Target, a putative cyanobacterial pterin-4-alpha-carbinolamine dehydratase: MGLLWGVGQFLIGVPSALAEGLEPLSADQVAEQMESLSGWRRDGQQIFCTYRFEDFVASVDFVNQLVAPAEAAAHHPDLAIAYNQVTVRLTTHDAGGLTAQDFALARTVEPIAAALAVVPTCLTD

Starting binder, 63 residues: QPYPPWDDDDELVVIVERPDDDDDEERRAFEQLFDNLEDAFGDDVDYEYDDDNGIYYIRRRRR

Predicted complex (target, then binder):
């Protein structure tokens, strides 16, 4: 109970990244997390989804809606606007792969996209 | 075409294929996007234009 230096609990040397969810997910964990998303695909160390909108202005509106959630999560996607389509890509560069933060942000993106996209799921083409 | 690789120092990368310059609504939307990103992220946001591919890259540097 009174281990002054905590040596018996091995608390010294635990990386802060483990406490903050920055540890890369295992392949099985990624597969499980992918099941919680609607239509997202994996590309190596990234997950991505492309949404289609009415026009370029709607695509921009979608991207503008992602700023506040990304800031609140302290985690930001890579975004590509191609006229009426937006591709959202997520990875955790500091972890060298996918983390819980990537999937948490993807789940936040889905309802925003559903409110704005022509079809509320990822393009499959 | 794969997107350009981001730098480890980049926190946000937004790629915008060139809007139609003759469409005032698209041009204003692009300008507003840059303004909104700058307002949200401050002076750390800049952009560059790849004339060969007609692509704007808007990015925020980490650190």
């Amino acid at each position: 109970m009174g281990l002054l230096w905590g040596v018996g609990q091995f608390l010294i040397g635990v990386p802060s990244a483990l406490a903050e969810g920055l540890e890369p997910l295992s392949a099985d964990q990624v597969a499980e997390q992918m099941e919680s998303l609607s239509g997202w695909r994996r590309d190596g160390q990234q997950i991505f989804c492309t949404y289609r909108f009415e026009d370029f202005v709607a695509s921009v509106d979608f991207v503008n809606q992602l700023v506040a959630p990304a800031e609140a999560a302290a985690h930001h996607p890579d975004l590509a606007i191609a006229y009426n389509q937006v591709t959202v890509r997520l990875t955790t560069h500091d972890a060298g792969g996918l983390t819980a933060q990537d999937f948490a942000l993807a789940r936040t993106v889905e309802p925003i996209a559903a409110a704005l996209a022509v079809v509320p799921t990822c393009l499959t083409d | 075409q794969p997107y350009p690789p981001w730098d480890d120092d980049d926190e946000l990368v937004v790629i915008v294929e060139r809007p139609d310059d003759d469409d005032d609504e698209e041009r204003r939307a692009f300008e507003q996007l840059f303004d909104n990103l700058e307002d949200a992220f401050g002076d750390d946001v800049d952009y560059e234009y790849d004339d060969d591919n007609g692509i704007y890259y808007i990015r925020r540097r980490r650190r």

The site comprised the target's strand from D78 to A82, a helical face running from F56 to E71, and nearby H76, Y83 and H93. Binder residues 13 to 17 paired with that strand through their backbone, while the binder's helix lay along the helical face. All structures and outcomes here were computed, and none was measured in an assay.

## Candidate 1

The variant with V14->W, F30->I and L33->Y was predicted to associate far less readily than the starting design. Binder V14 had rested on target L79, F30 on F56, and L33 on V60 and V63. No reliable pose emerged, so crowding by the new rings was only a possible cause.

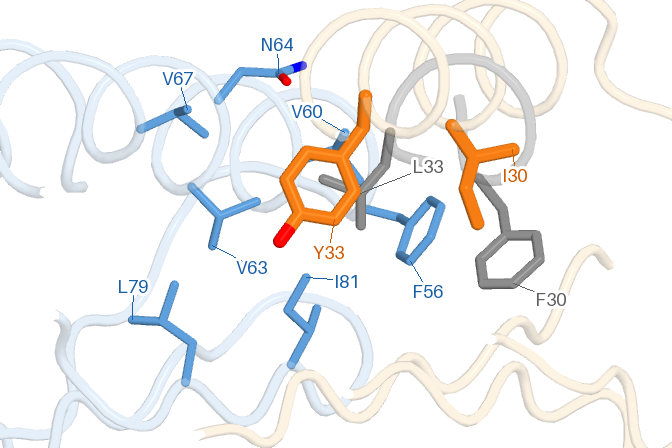
L33->Y and F30->I near target F56, V60 and V63, with old side chains gray, new ones orange and target residues blue. Only one of the repeated predictions is pictured each time, with dashes for its possible hydrogen bonds; the text goes by what most predictions agree on, which may be fewer bonds.

## Candidate 2

Once E26->D and L33->S were introduced, the predicted interaction weakened sharply. The complex could not be modelled confidently. Both side chains became shorter, probably withdrawing cover from the target's hydrophobic F56, V60 and V63.

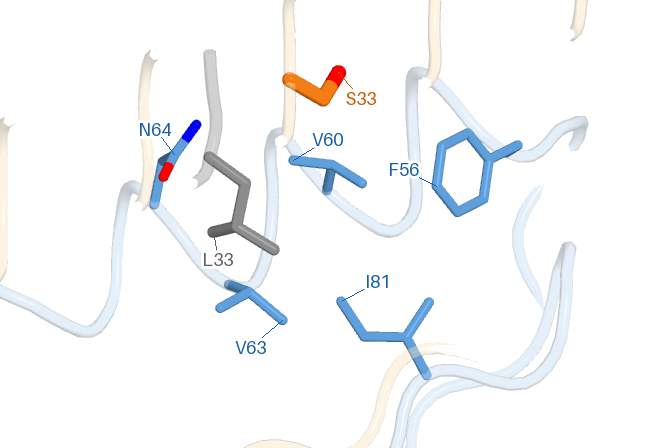
L33->S beside target V60 and V63.

## Candidate 3

Carrying A29->S and L37->M, the binder was impaired in predicted binding. Binder A29 had nestled among target F56, V57 and V60, whereas serine reached only F56, suggesting that a hydroxyl suited this nonpolar spot poorly. M37 also lost leucine's marginal contact with target V67.

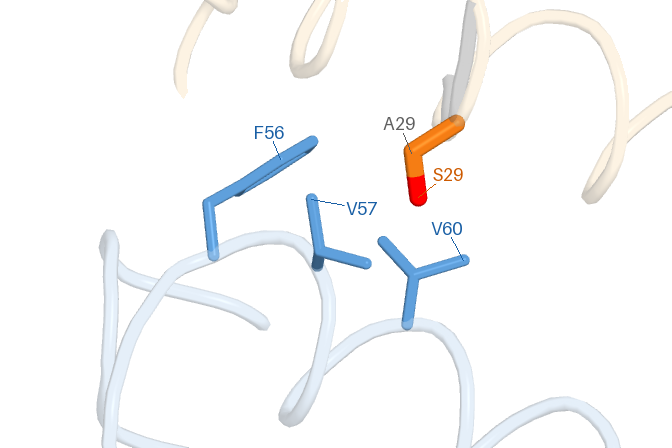
A29->S among target F56, V57 and V60.

## Candidate 4

The variant with E17->F and L33->Y, set against the starting design, was a far weaker binder in the prediction. Binder E17 had paired with target I81 and touched A82, but the variant's placement was uncertain. Tyrosine at 33 had now accompanied two large losses, though never alone.

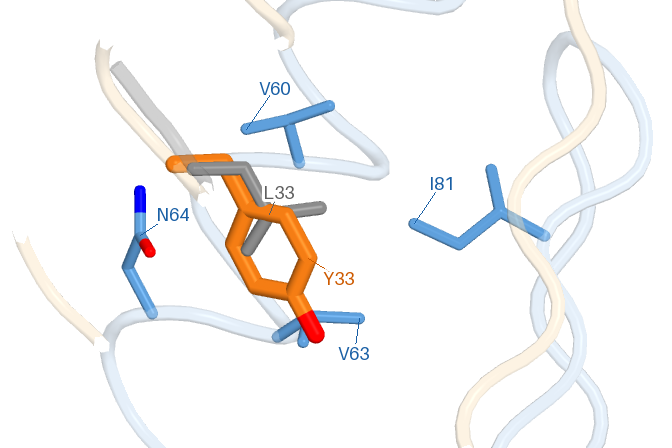
L33->Y near target V60 and V63, laid onto the earlier design's pose.

## Candidate 5

With V13->I, L33->F and F41->E, association was predicted to be much less favorable. No dependable pose was found. Phenylalanine may have been too bulky against target V60 and V63, while glutamate replaced a ring lying on target E71 and H76 with a charge that E71 could repel.

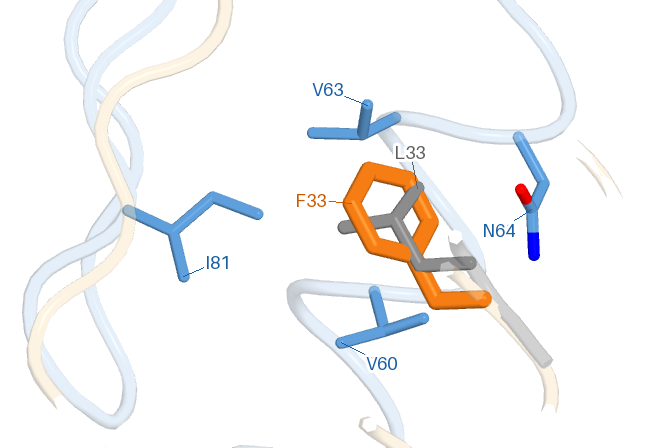
L33->F near target V60 and V63.

## Candidate 6

After E26->M, F30->M and N36->A, the modelled interaction weakened. Binder E26 and F30 had both touched target F56, and alanine could not reproduce N36's hydrogen bond to target N64. Without a trustworthy pose, these effects could not be separated.

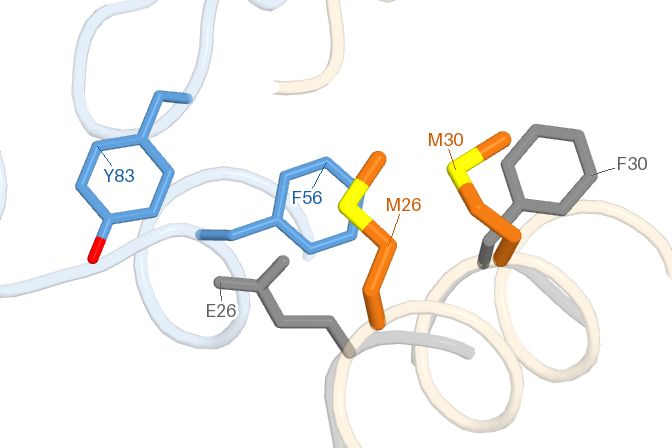
E26->M and F30->M near target F56 and Y83, laid onto the earlier design's pose.

## Candidate 7

Bearing L12->M and P19->L, the binder improved in predicted binding. Both loop positions kept their target partners, H76 and F56 respectively, and binder P4 gained contact with target D78. Flexible methionine and longer leucine may have fitted more closely, although the contacts said little about why. Both changes were carried forward.

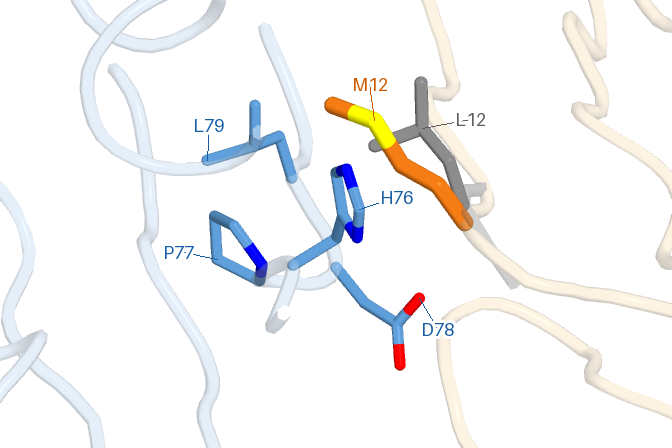
L12->M beside target H76, P77, D78 and L79.

## Candidate 8

The variant with I15->S, N36->D and L37->D was computed to be a weaker binder than the best design so far. Binder S15 kept the backbone bonds to target L79 and I81 but lost the packing on A80. Neither aspartate held a steady contact, and the pose shifted without the bond to target N64.

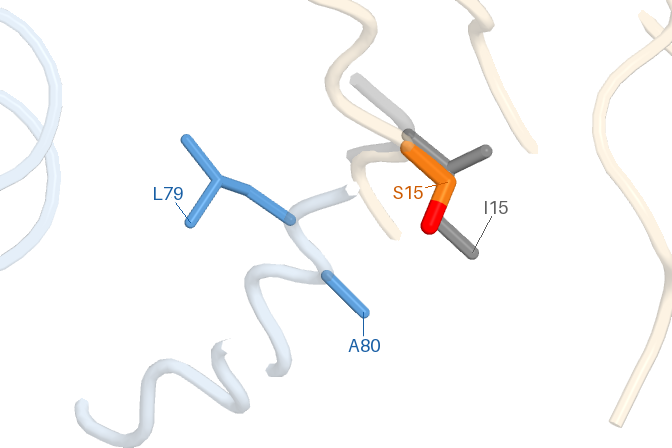
I15->S beside target L79 and A80.

## Candidate 9

The variant with E26->Y and F41->H was expected to associate less readily than the best design so far. Binder Y26 still lay on target F56, but H41 only grazed E71 and left H76. The smaller, more polar ring probably covered this end of the site less well.

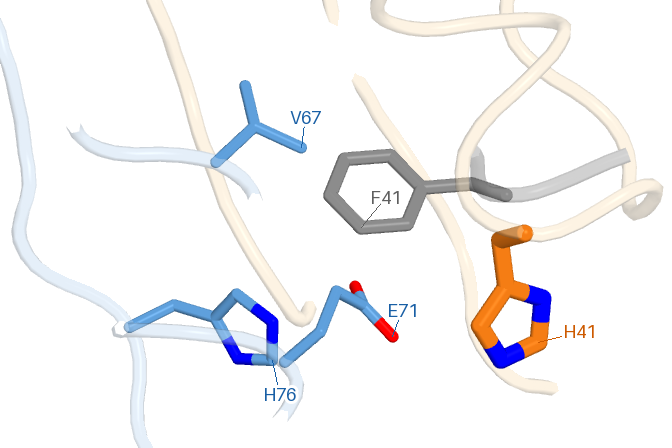
F41->H near target V67, E71 and H76.

## Candidate 10

Once E11->S, E17->D and N36->D were introduced, the predicted interaction weakened. Serine lost the hydrogen bond that binder E11 by then made to target H76, and binder R62 lost its salt bridge to target D94. These losses may have outweighed D17's added backbone bond to target Y83. D36 kept the bond to N64 this time.

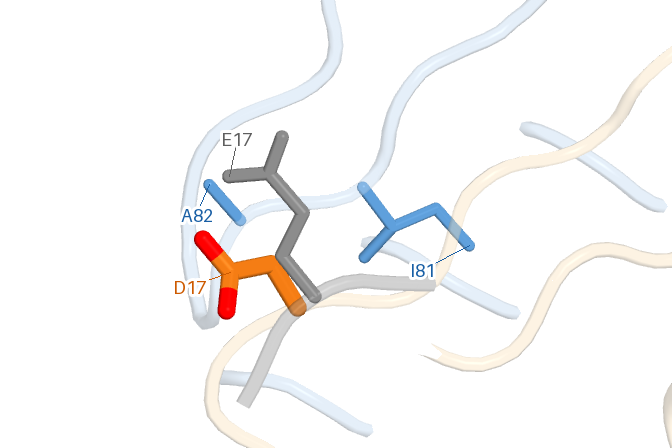
E17->D beside target I81 and A82.

## Candidate 11

Carrying E26->T and F41->L, the binder fell behind the best design so far in predicted binding. Threonine scarcely reached target F56, and leucine touched V67 and E71 but not H76. As with histidine, replacing F41 cost the H76 contact, suggesting that the larger ring helped span this surface.

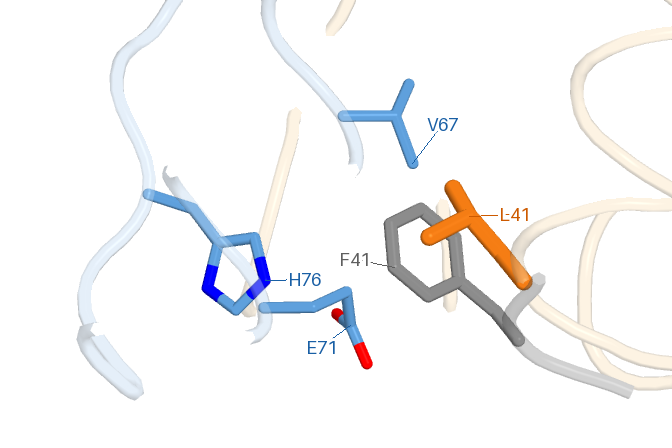
F41->L near target V67, E71 and H76.

## Candidate 12

The variant with M12->Q and R18->H was modelled as a weaker binder than the best design so far. Polar glutamine gave up methionine's packing on target H76, merely brushing P77 and D78, which suggested a preference for a nonpolar side chain. Histidine also loosened the contact that binder R18 had made with target Y83.

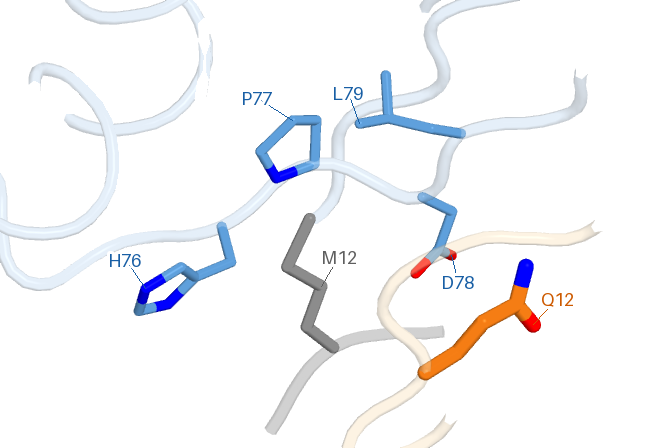
M12->Q beside target H76, P77, D78 and L79.

## Candidate 13

With E26->D and L33->Q, the binder was predicted to associate far less readily than the best design so far. The pose was unresolved. Glutamine's amide probably suited target V60 and V63 poorly, but D26, shared with the second candidate, could also have been responsible.

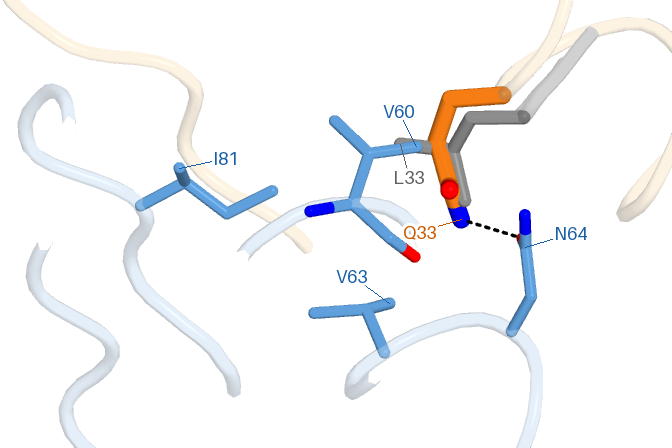
L33->Q near target V60 and V63.

## Candidate 14

After V13->N, I15->A and R18->G, the predicted interaction strengthened. In a shifted pose, binder N13 kept the backbone pairing with target L79 and bonded to D78 through its side chain, where valine had used only backbone. A15 retained the strand bonds and, unlike serine earlier, the packing on target A80. G18 made little contact, so reduced contact with target Y83 at this position was evidently tolerable. All three changes were kept, with the credit undivided.

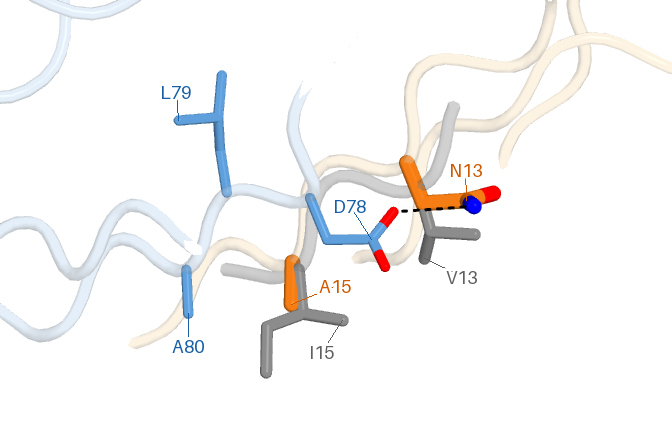
I15->A and V13->N along target D78, L79 and A80.

## Candidate 15

Bearing D9->N, D10->V and E26->Q, the binder was about unchanged in predicted binding. Binder positions 9 and 10 had no steady target contact before or after, and glutamine lay on target F56 as glutamate had, so the charge at 26 seemed dispensable. The changes were not kept.

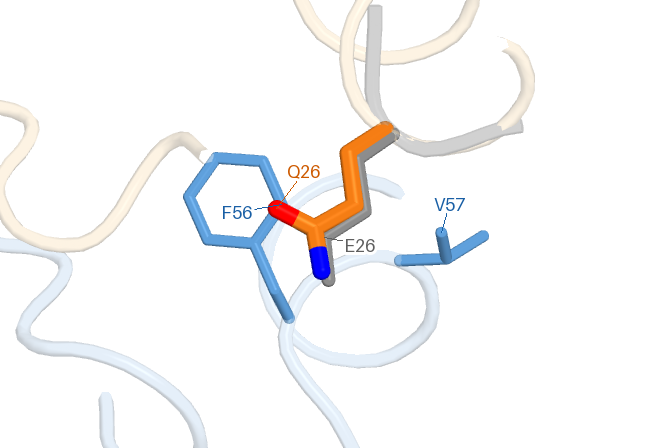
E26->Q near target F56 and V57.

## Candidate 16

The variant with E17->P and E26->Q, set against the best design so far, was a weaker binder in the model. Proline, which lacks a backbone NH, touched target I81 and A82 but lost the backbone bonds to I81 and Y83. Since Q26 had just been tolerated, broken strand pairing was the likelier cause.

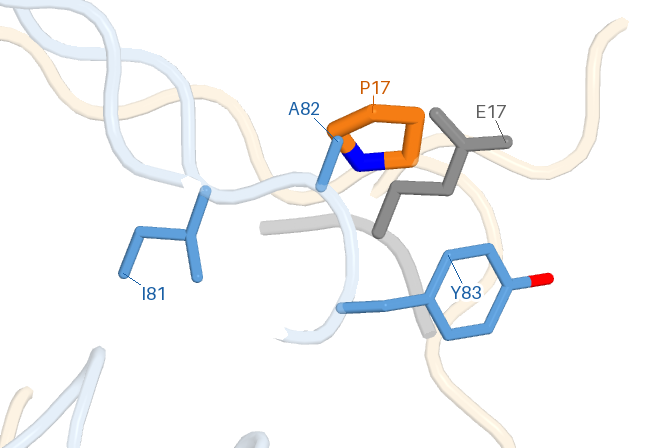
E17->P beside target I81, A82 and Y83.

## Candidate 17

The variant with L19->F and A40->H was predicted to associate more readily than the best design so far. Binder F19 stayed on target F56, possibly adding favorable packing between rings, while H40 lay on V67 where alanine had touched E71. Binder D9 gained backbone pairing with target H76, and E26 a hydrogen bond to Y83. Both changes were retained.

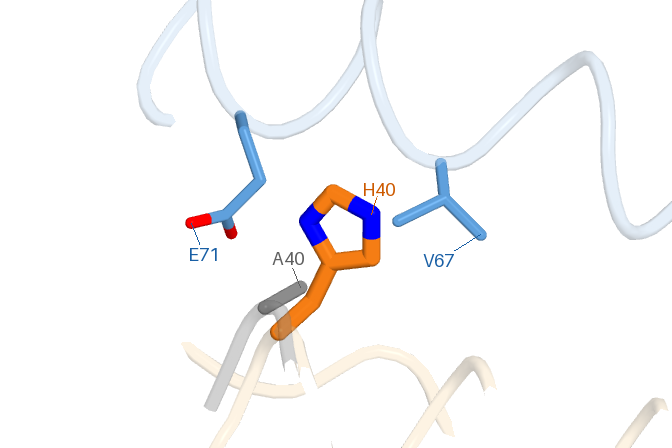
A40->H near target V67 and E71.

## What the predictions favor

The last candidate was the best overall: QPYPPWDDDDEMNVAVEGFDDDDDEERRAFEQLFDNLEDHFGDDVDYEYDDDNGIYYIRRRRR

It combined L12->M, V13->N, I15->A, R18->G, P19->F and A40->H, and its predicted binding was far better than at the start, with a confidently modelled interface.

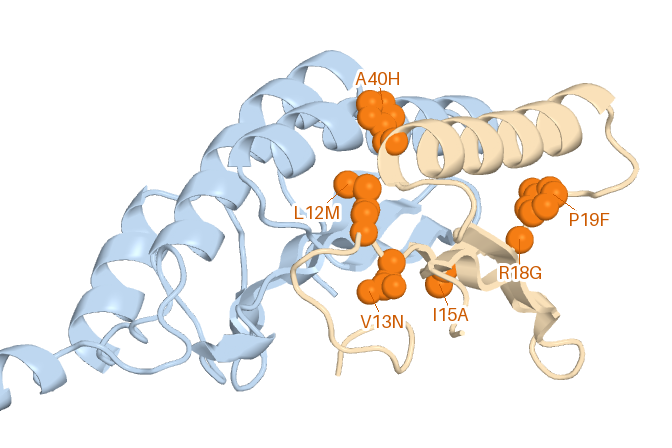
The whole final complex, with the target pale blue, the binder pale orange and side chains that differ from the start as orange spheres.

Because changes came in groups, the preferences at single positions remained inferences. Along the target's strand, the predictions favored unbroken backbone pairing from binder positions 13, 15 and 17 to L79, I81 and Y83, with asparagine at 13 facing D78 and a small nonpolar residue at 15 over A80. Around target F56, they favored hydrophobic packing from binder V16, F19, A29 and F30, with a long side chain such as glutamate or glutamine at 26. Further along, they favored leucine at 33 against target V63, asparagine at 36 for N64, and M12, H40 and F41 around V67 and H76. The changes to avoid were aromatic or polar replacements at 33, proline at 17, polar residues at 12, 15 or 29, and smaller side chains at 41.